# Side-chain changes in an antibody Fv modelled against a PqqD family protein

## The starting design and how it sat

The starting design was an antibody Fv, made of heavy-chain (HC) and light-chain (LC) variable domains, set against a PqqD family protein from Paracoccus. Binding was never measured, so every structure and outcome described here is a computed prediction.

Target sequence: MILQLGSVDFCRKVQILAYIPSPDCVACDMEEGIAILDLHSNTYFSLDPVGASVWRAIEASPSTLDDLARGIAGEYDVTPEVCRPDIAGLLDDMMQHGLVRTA

Starting design: VH: QITLKESGPTLVKPTQTLTLTCTVSGFSLTDYNMNWIRQPPGKALEWLGVIDYTNIIAYNAAFMSRLTITKDNSKNQVVLTMNNMDPVDTATYYCARWDPGYTPGVLDYWGQGTLVTVSS VL: DIQMTQSPSSLSASVGDRVTITCKASQDIDIFLAWYQQKPGKAPKLLIYDASTRFTGVPDRFSGSGYGTDFTFTISSLQPEDIATYFCQQNYEYPLTFGQGTKLEIK

A model of the two together, with the target as the first chain:
Amino acid sequence: MILQLGSVDFCRKVQILAYIPSPDCVACDMEEGIAILDLHSNTYFSLDPVGASVWRAIEASPSTLDDLARGIAGEYDVTPEVCRPDIAGLLDDMMQHGLVRTA
Amino acid sequence: QITLKESGPTLVKPTQTLTLTCTVSGFSLTDYNMNWIRQPPGKALEWLGVIDYTNIIAYNAAFMSRLTITKDNSKNQVVLTMNNMDPVDTATYYCARWDPGYTPGVLDYWGQGTLVTVSS
Amino acid sequence: DIQMTQSPSSLSASVGDRVTITCKASQDIDIFLAWYQQKPGKAPKLLIYDASTRFTGVPDRFSGSGYGTDFTFTISSLQPEDIATYFCQQNYEYPLTFGQGTKLEIK
């Protein structure tokens, strides 16, 4: 299922969402990223190094956007404020592909 | 004005690697997901894969590890590389896009396609 | 993979006729079905998405309906410029899959 974020009016509920990996995905480390097989579809995914770092953090423990932004900021020597929008976009795209979900 | 155009060789020998380039204009590759699709003569279209605005790549596993999709946002180019070509890979190859924020998986603009023949 | 079976494979009709093409999915795909038009030597064009929603600029003589596994595409009054191949596509799950197309001709 290619999930489309529904027609939900911008949710006003203030929640810090934690991300977890989809239970049906199996990952394999690559030299410059990660490959993921979705066990329910005839599809495999390739993540670049930033995507791989995000995936590894989520795989290790449930992580919020703020957790991920701080971790990536430290890893790439930028501020969390600079990378947060890019990581938010990446998480939305991972959810759209069914690679991650919120807990 | 949105345009997509496929370019590359039209004749490839078996076992060779095919490289096709999709050049786009009228939109940014940082905002759209780019797809490769092919149509063998007399058969239905086959989706090959997509490279997202976030650089996640999804591949149709039916093609195993033969496919590589890359992009260069500054050149407005998306590249398909397909290894170990066989005569059954003869097809018209298309690039197409979808809007990840509006209608994911719906291919709103396509290139005109390029016929690739694989012949010994 | 979800198979999309389209019928008929070819169709001849007169200007002004009502034309109907069907598309059947091998499993429930909700409304996640699109229709495309492709003229010879031209890029495919999106006509309908979400089973029944017309894409921007598409004339209202083109319509779609359906839910689940059975989908219908209709041209209410065929025009000469509608000569093309029409094909459906599901976007419910990967891999994206397509019907084999219906070639529409004027008789």

Numbering runs sequentially along each chain and follows no antibody scheme. Binder residues are marked HC or LC, and all others belong to the target.

CDR-H2 supplied most of the interface. HC Ile57 and HC Tyr59 formed backbone hydrogen bonds with Ser46 and Tyr44 on a target strand, while HC Asp52, HC Tyr53 and HC Thr54 faced the helix bearing Asp93. HC Ile56 lay between strand and helix. CDR-H3 met Gln96, and CDR-L3 reached Ile2, Thr43, Phe45 and His97.

Each mutant was compared with its parent, the best design up to that point.

## Valine in place of HC Met34

The first mutation put valine in place of HC Met34, a CDR-H1 residue with no lasting target contact. The mutant ranked higher and became the parent. Valine did not engage the target either, so the contacts left the gain unexplained.

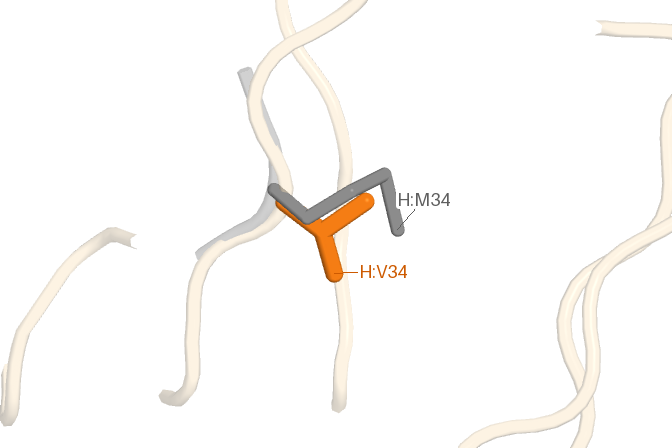
Valine (orange) in place of HC Met34 (gray), with target residues, blue in these close-ups, too distant to be drawn. The close-ups each come from a single predicted structure, whose polar contacts are dashed; the text goes by what most predictions agree on, which may be fewer bonds.

## Aspartate in place of HC Pro104

HC Pro104, in CDR-H3, rested against Gln96. With aspartate in its place, predicted affinity decreased sharply, and proline was kept. The aspartate only grazed Gln96, and hydrogen bonds disappeared between the HC Pro100 backbone and Gln96 and between HC Tyr53 and the Gly89 backbone. Proline restricts backbone motion and offers a nonpolar ring, so it may have both shaped the loop and provided a better packing surface.

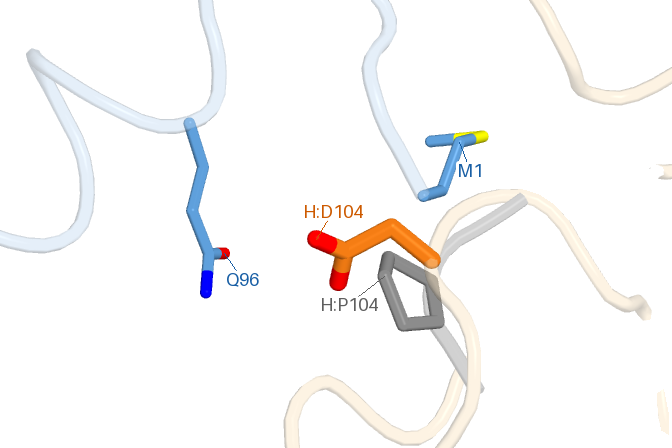
Aspartate in place of HC Pro104, with target Met1 and Gln96.

## Lysine in place of LC Phe32

Lysine was introduced in place of LC Phe32, which sat in CDR-L1 without consistently touching the target. Predicted affinity increased, and the mutation was carried forward. Lysine also lacked a stable partner on the target, so no direct interaction accounted for the improvement.

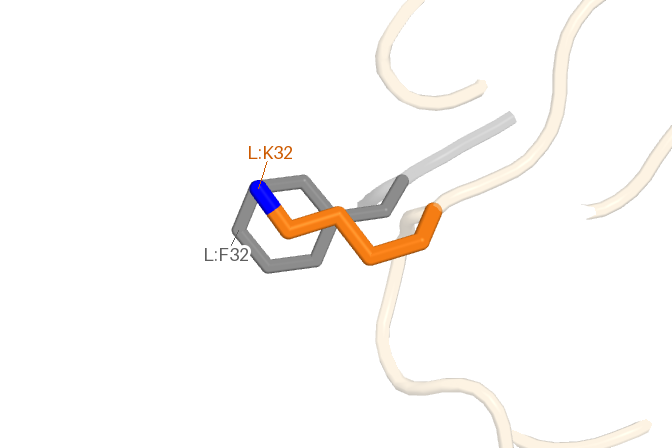
Lysine in place of LC Phe32, with no target residue near enough to show.

## Asparagine in place of LC Ile31

The neighbouring LC Ile31, also without a persistent target contact, was changed to asparagine. This was predicted to be tolerated, with no real gain, and the parent stayed. Asparagine remained off the interface, although a backbone hydrogen bond appeared between LC Tyr92 and Ile2. An extra hydrogen bond in a model need not raise a design's rank.

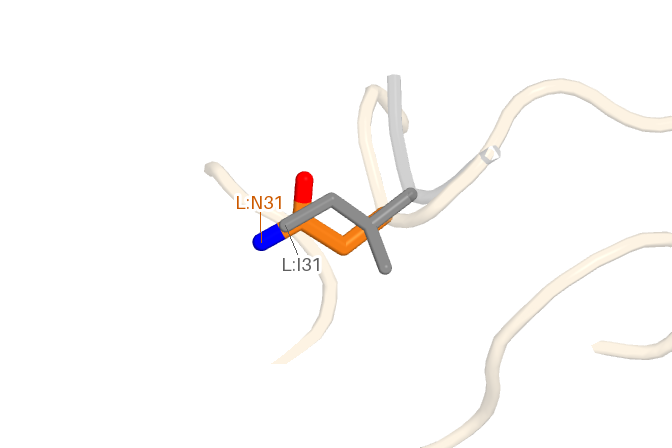
Asparagine in place of LC Ile31, with no target residue within drawing distance.

## Aspartate in place of HC Tyr53

HC Tyr53 hydrogen-bonded to the Gly89 backbone and leaned on Asp93. A mutant with aspartate in its place ranked about level with the parent and was not adopted. Both contacts were gone, and the new carboxylate sat near the similarly charged Asp93. These changes looked unfavorable and did not explain the neutral result, which suggested that the tyrosine's contacts were dispensable.

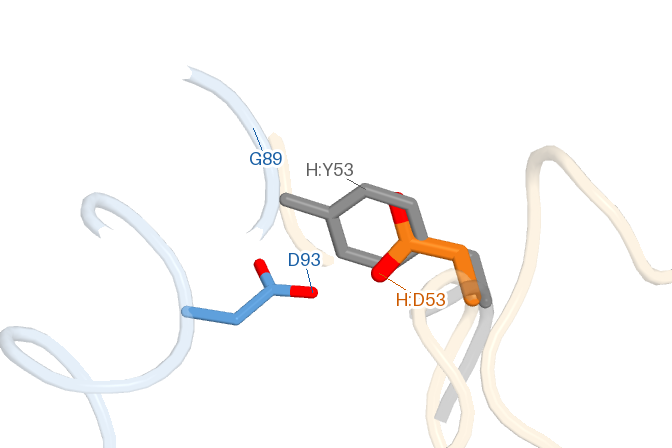
Aspartate in place of HC Tyr53, beside target Gly89 and Asp93.

## Valine in place of HC Ile56

Valine was put in place of HC Ile56, whose side chain nestled among Leu47, Leu90, Asp93, Met94 and His97. Predicted affinity was much lower, so isoleucine remained. Valine retained contact only with Leu47 on the strand. It has the same beta-branching as isoleucine but one carbon fewer, and was probably too short to reach the helix across this largely hydrophobic pocket.

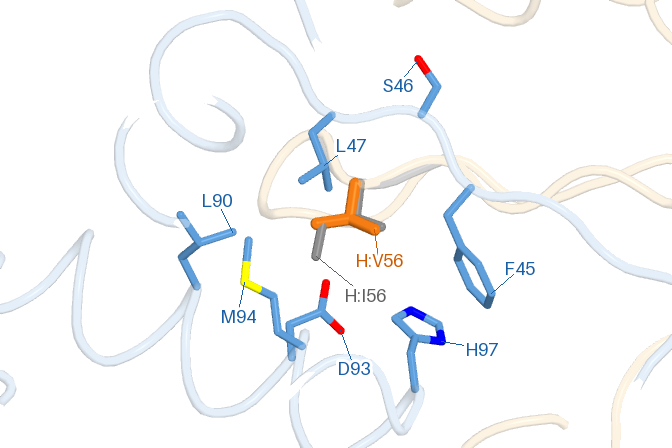
Valine in place of HC Ile56, among target residues including Leu47, Leu90, Asp93, Met94 and His97.

## Leucine in place of HC Ile56

Another mutant placed leucine in the pocket that HC Ile56 occupied between Leu47 and the helix. It ranked far lower than the parent and was set aside. Leucine touched Phe45, Leu47 and His97 but lost Leu90, Asp93 and Met94. Because the two amino acids are isomers, shape was the likely cause: moving the branch point seemed to draw the packing away from the helix.

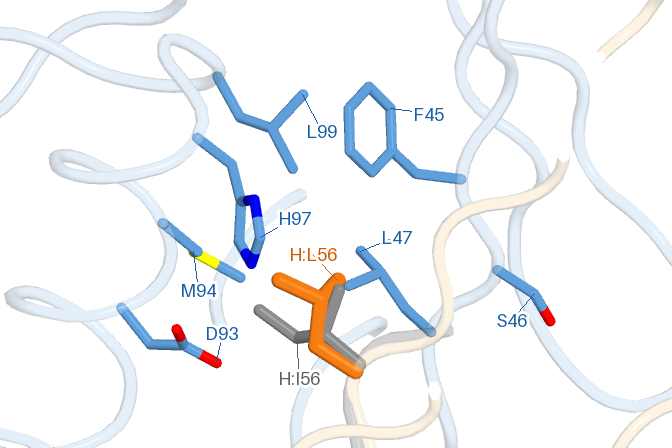
Leucine in place of HC Ile56, with target residues including Phe45, Leu47, Met94 and His97.

## Arginine in place of HC Tyr59

HC Tyr59 lay against Tyr44 and paired with it backbone to backbone. Arginine in its place was predicted to be severely damaging, and the parent was retained. The mutant could not be placed reliably on the target, leaving no contacts to interpret. Arginine has the same backbone hydrogen-bonding groups, so the trouble plausibly came from exchanging an aromatic ring for a flexible, charged chain.

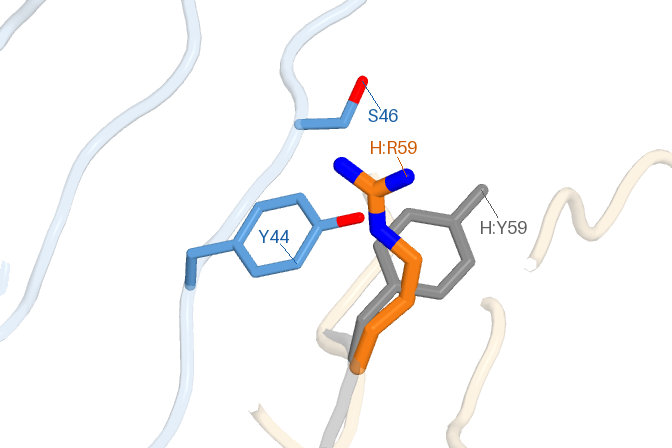
Arginine in place of HC Tyr59, overlaid on the parent's pose with target Tyr44 and Ser46.

## Serine in place of HC Asp52

Serine was tried in place of HC Asp52, which hydrogen-bonded to His97 and pressed against Asp93, bringing negative charges close together. The mutation was predicted to be advantageous and passed into the parent.

Serine gave up the bond to His97 and formed one to Asp93. Elsewhere, HC Ile56 reached Leu99 and HC Met64 met Tyr44, while HC Ala61 lost its backbone hydrogen bond with Asn42. The likeliest explanation was that a small hydroxyl donor turned repulsion from Asp93 into a favorable interaction.

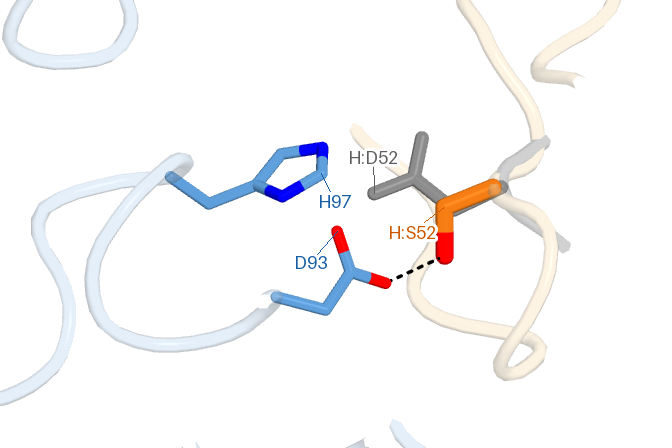
Serine in place of HC Asp52, next to target Asp93 and His97.

## Methionine in place of LC Lys32

LC Lys32, which had no regular contact with the target, was exchanged for methionine. Predicted affinity was essentially unchanged, and lysine stayed. Methionine formed no steady contact either. Since an uncharged residue served equally well, the earlier gain here may have owed more to removing phenylalanine than to adding positive charge.

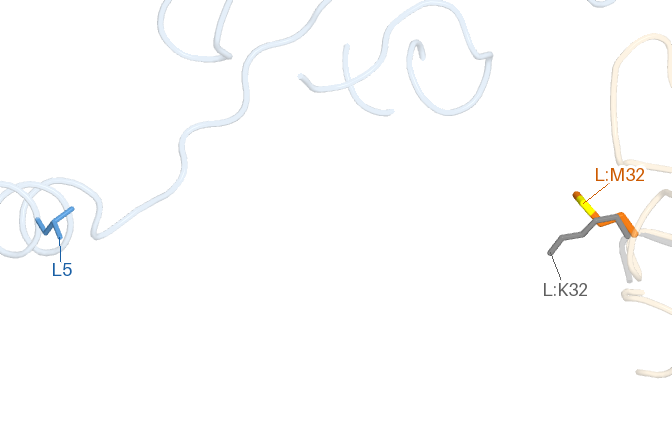
Methionine in place of LC Lys32, with target Leu5.

## Leucine in place of HC Ile56, alongside HC Ser52

In the parent carrying HC Ser52, HC Ile56 touched Leu47, Leu90, Asp93, Met94, His97 and Leu99. With leucine in its place, the design ranked lower and was not kept. Leucine gained Phe45 and this time held on to Met94, but still missed Leu90 and Asp93. That fuller packing may explain why the penalty was smaller than in the earlier parent.

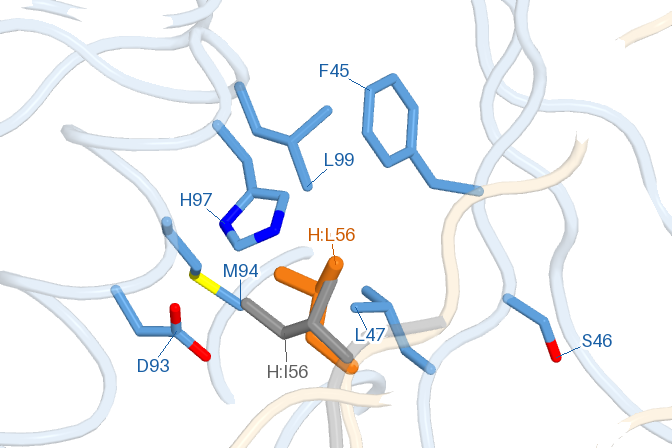
Leucine in place of HC Ile56, surrounded by target residues including Phe45, Leu47, Met94, His97 and Leu99.

## Arginine in place of HC Thr54

Arginine went in place of HC Thr54, which contacted Leu90 and Asp93 and hydrogen-bonded to the latter. The ranking hardly moved, and threonine was retained. Arginine formed a salt bridge with Asp86 and lay along Gly89, Leu90 and Asp93, and the backbone bond between HC Ala61 and Asn42 returned. However, threonine's hydrogen bond was lost, as was the one from HC Tyr53 to Gly89. Gains and losses may have roughly cancelled.

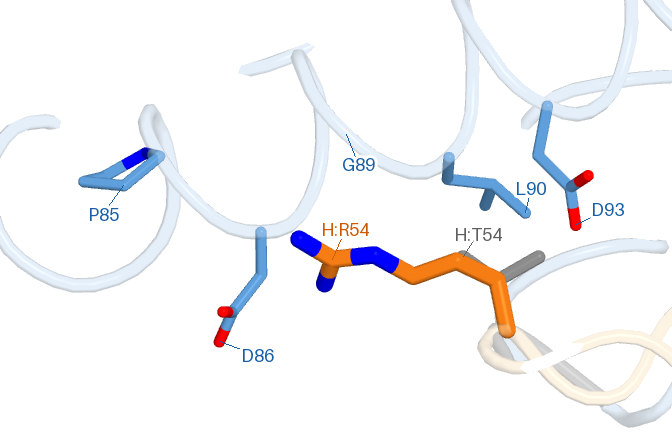
Arginine in place of HC Thr54, with target Pro85, Asp86, Gly89, Leu90 and Asp93.

## Lysine in place of HC Ile56

Lysine was put in place of HC Ile56, within the pocket lined by Leu47, Leu99 and the helix. Predicted affinity decreased steeply, and the mutation was dropped. No dependable binding arrangement emerged. Burying a charge among leucine and methionine side chains is generally costly, and nearby Asp93 presumably could not compensate.

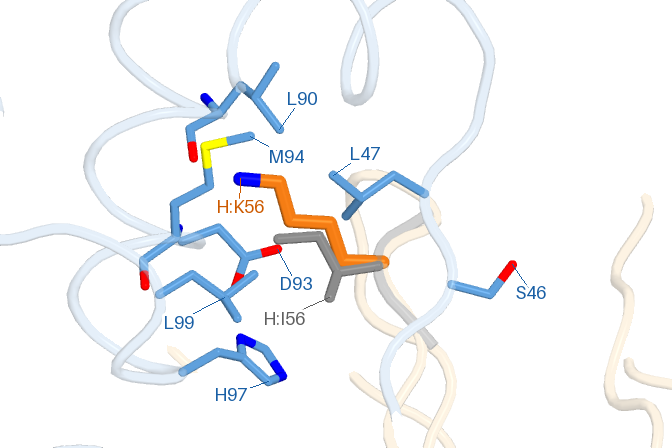
Lysine in place of HC Ile56, superimposed on the parent's pose with target residues including Leu47, Leu90, Asp93 and Met94.

## Methionine in place of HC Ile56

The same pocket, where HC Ile56 bridged Leu47 and helix residues such as Leu90, next received methionine. This mutant ranked much lower, leaving the parent unchanged. Methionine preserved most of isoleucine's contacts and added Phe45, but lost Leu90, as valine and leucine had. Its flexible chain may also have cost more to hold still. Hydrophobic character alone was apparently insufficient without isoleucine's shape.

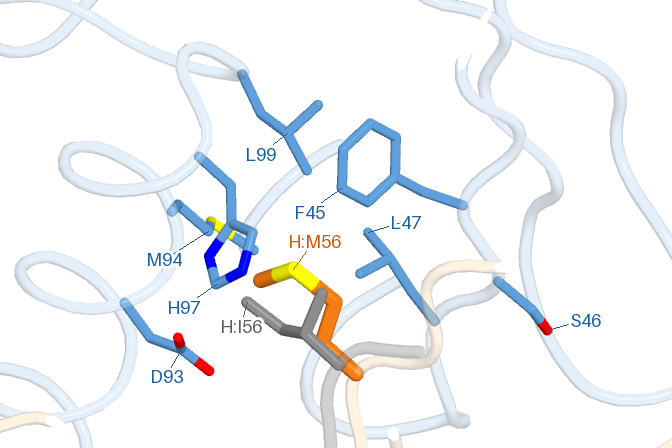
Methionine in place of HC Ile56, amid target residues including Phe45, Leu47, Met94, His97 and Leu99.

## Isoleucine in place of LC Tyr94

In CDR-L3, LC Tyr94 sat against Thr43, Phe45 and His97 and hydrogen-bonded to the histidine. Predicted affinity was lower with isoleucine in its place, so tyrosine stayed. Isoleucine kept Thr43 and Phe45 but lost His97 entirely, probably because it lacked tyrosine's reach and hydroxyl. New contacts from LC Pro95 to Asn42 and Thr43, and a restored backbone bond from HC Ala61 to Asn42, did not appear to make up the difference.

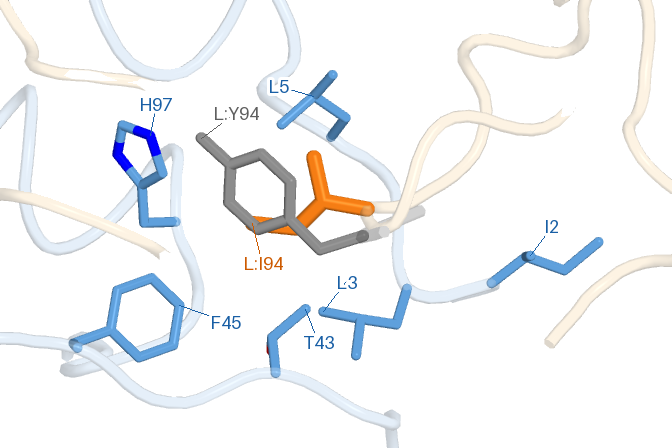
Isoleucine in place of LC Tyr94, with target residues including Thr43, Phe45 and His97.

## Tyrosine in place of HC Ser52

Tyrosine was introduced in place of HC Ser52, a hydrogen-bond partner of Asp93. The mutation was predicted to be highly damaging and was not carried forward. The modelled complex was too uncertain for contacts to be assigned. Both residues offer a hydroxyl and neither has aspartate's charge, which suggested that this position also needed a small side chain.

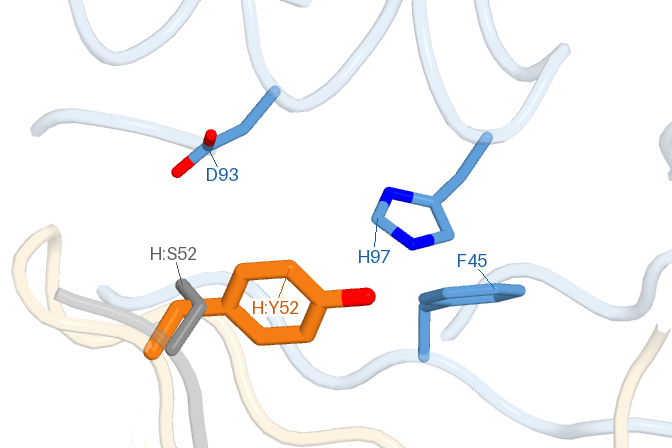
Tyrosine in place of HC Ser52, laid onto the parent's pose with target Phe45, Asp93 and His97.

## Arginine in place of LC Glu93

LC Glu93 touched Met1 at the start of the target chain. Arginine in its place reversed the charge and was predicted to be tolerated without benefit, so glutamate remained. Arginine merely brushed Met1, Ile2 and Ser41. The position seemed peripheral, with little preference between the two charges.

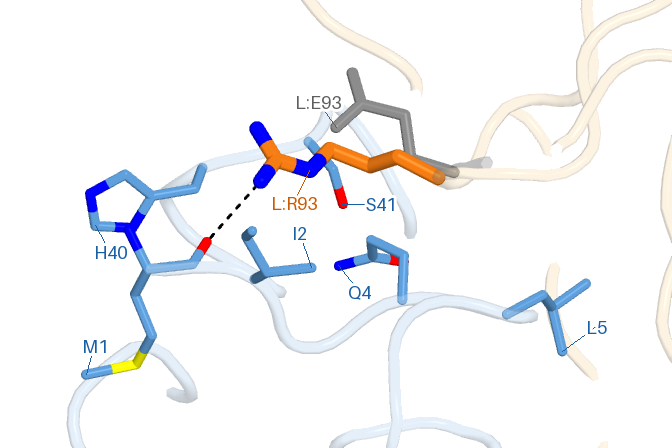
Arginine in place of LC Glu93, near target residues including Met1, Ile2 and Ser41.

## The resulting design

The best design carried valine in place of HC Met34, serine in place of HC Asp52 and lysine in place of LC Phe32. It ranked far higher than the start, and its interface was predicted with confidence. Of the new residues, only HC Ser52 made steady contact with the target.

Final design: VH: QITLKESGPTLVKPTQTLTLTCTVSGFSLTDYNVNWIRQPPGKALEWLGVISYTNIIAYNAAFMSRLTITKDNSKNQVVLTMNNMDPVDTATYYCARWDPGYTPGVLDYWGQGTLVTVSS VL: DIQMTQSPSSLSASVGDRVTITCKASQDIDIKLAWYQQKPGKAPKLLIYDASTRFTGVPDRFSGSGYGTDFTFTISSLQPEDIATYFCQQNYEYPLTFGQGTKLEIK

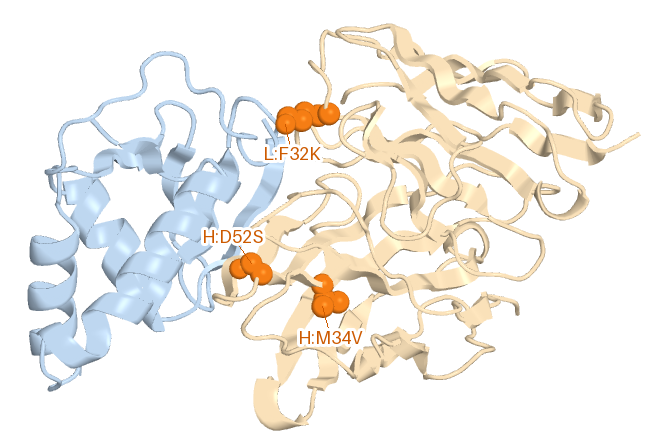
The final complex, with the target in pale blue, the binder in pale orange and side chains that differ from the start as orange spheres.

## What this target wants from a binder

The predictions favored a binder that paired its CDR-H2 backbone with target Tyr44 and Ser46 while filling the pocket between that strand and the helix. At HC position 56, only isoleucine, of the residues tried, was seen to reach Leu90. Shorter, differently branched, unbranched and charged replacements all ranked lower.

Around that pocket, the models preferred a small, neutral hydrogen-bond donor at HC position 52, facing Asp93. They also favored tyrosine at HC position 59 against Tyr44, proline at HC position 104 against Gln96, and tyrosine at LC position 94 reaching His97, although each was compared with only one alternative. Away from the interface, they favored valine at HC position 34 and lysine or methionine at LC position 32, for reasons the contacts did not reveal. HC positions 53 and 54 and LC positions 31 and 93 each accepted a quite different residue without gain.

For high predicted affinity, the choices to avoid were an acidic or bulky residue at HC position 52, charged replacements for HC Tyr59 and HC Pro104, loss of the LC Tyr94 contact with His97, and even conservative changes to HC Ile56.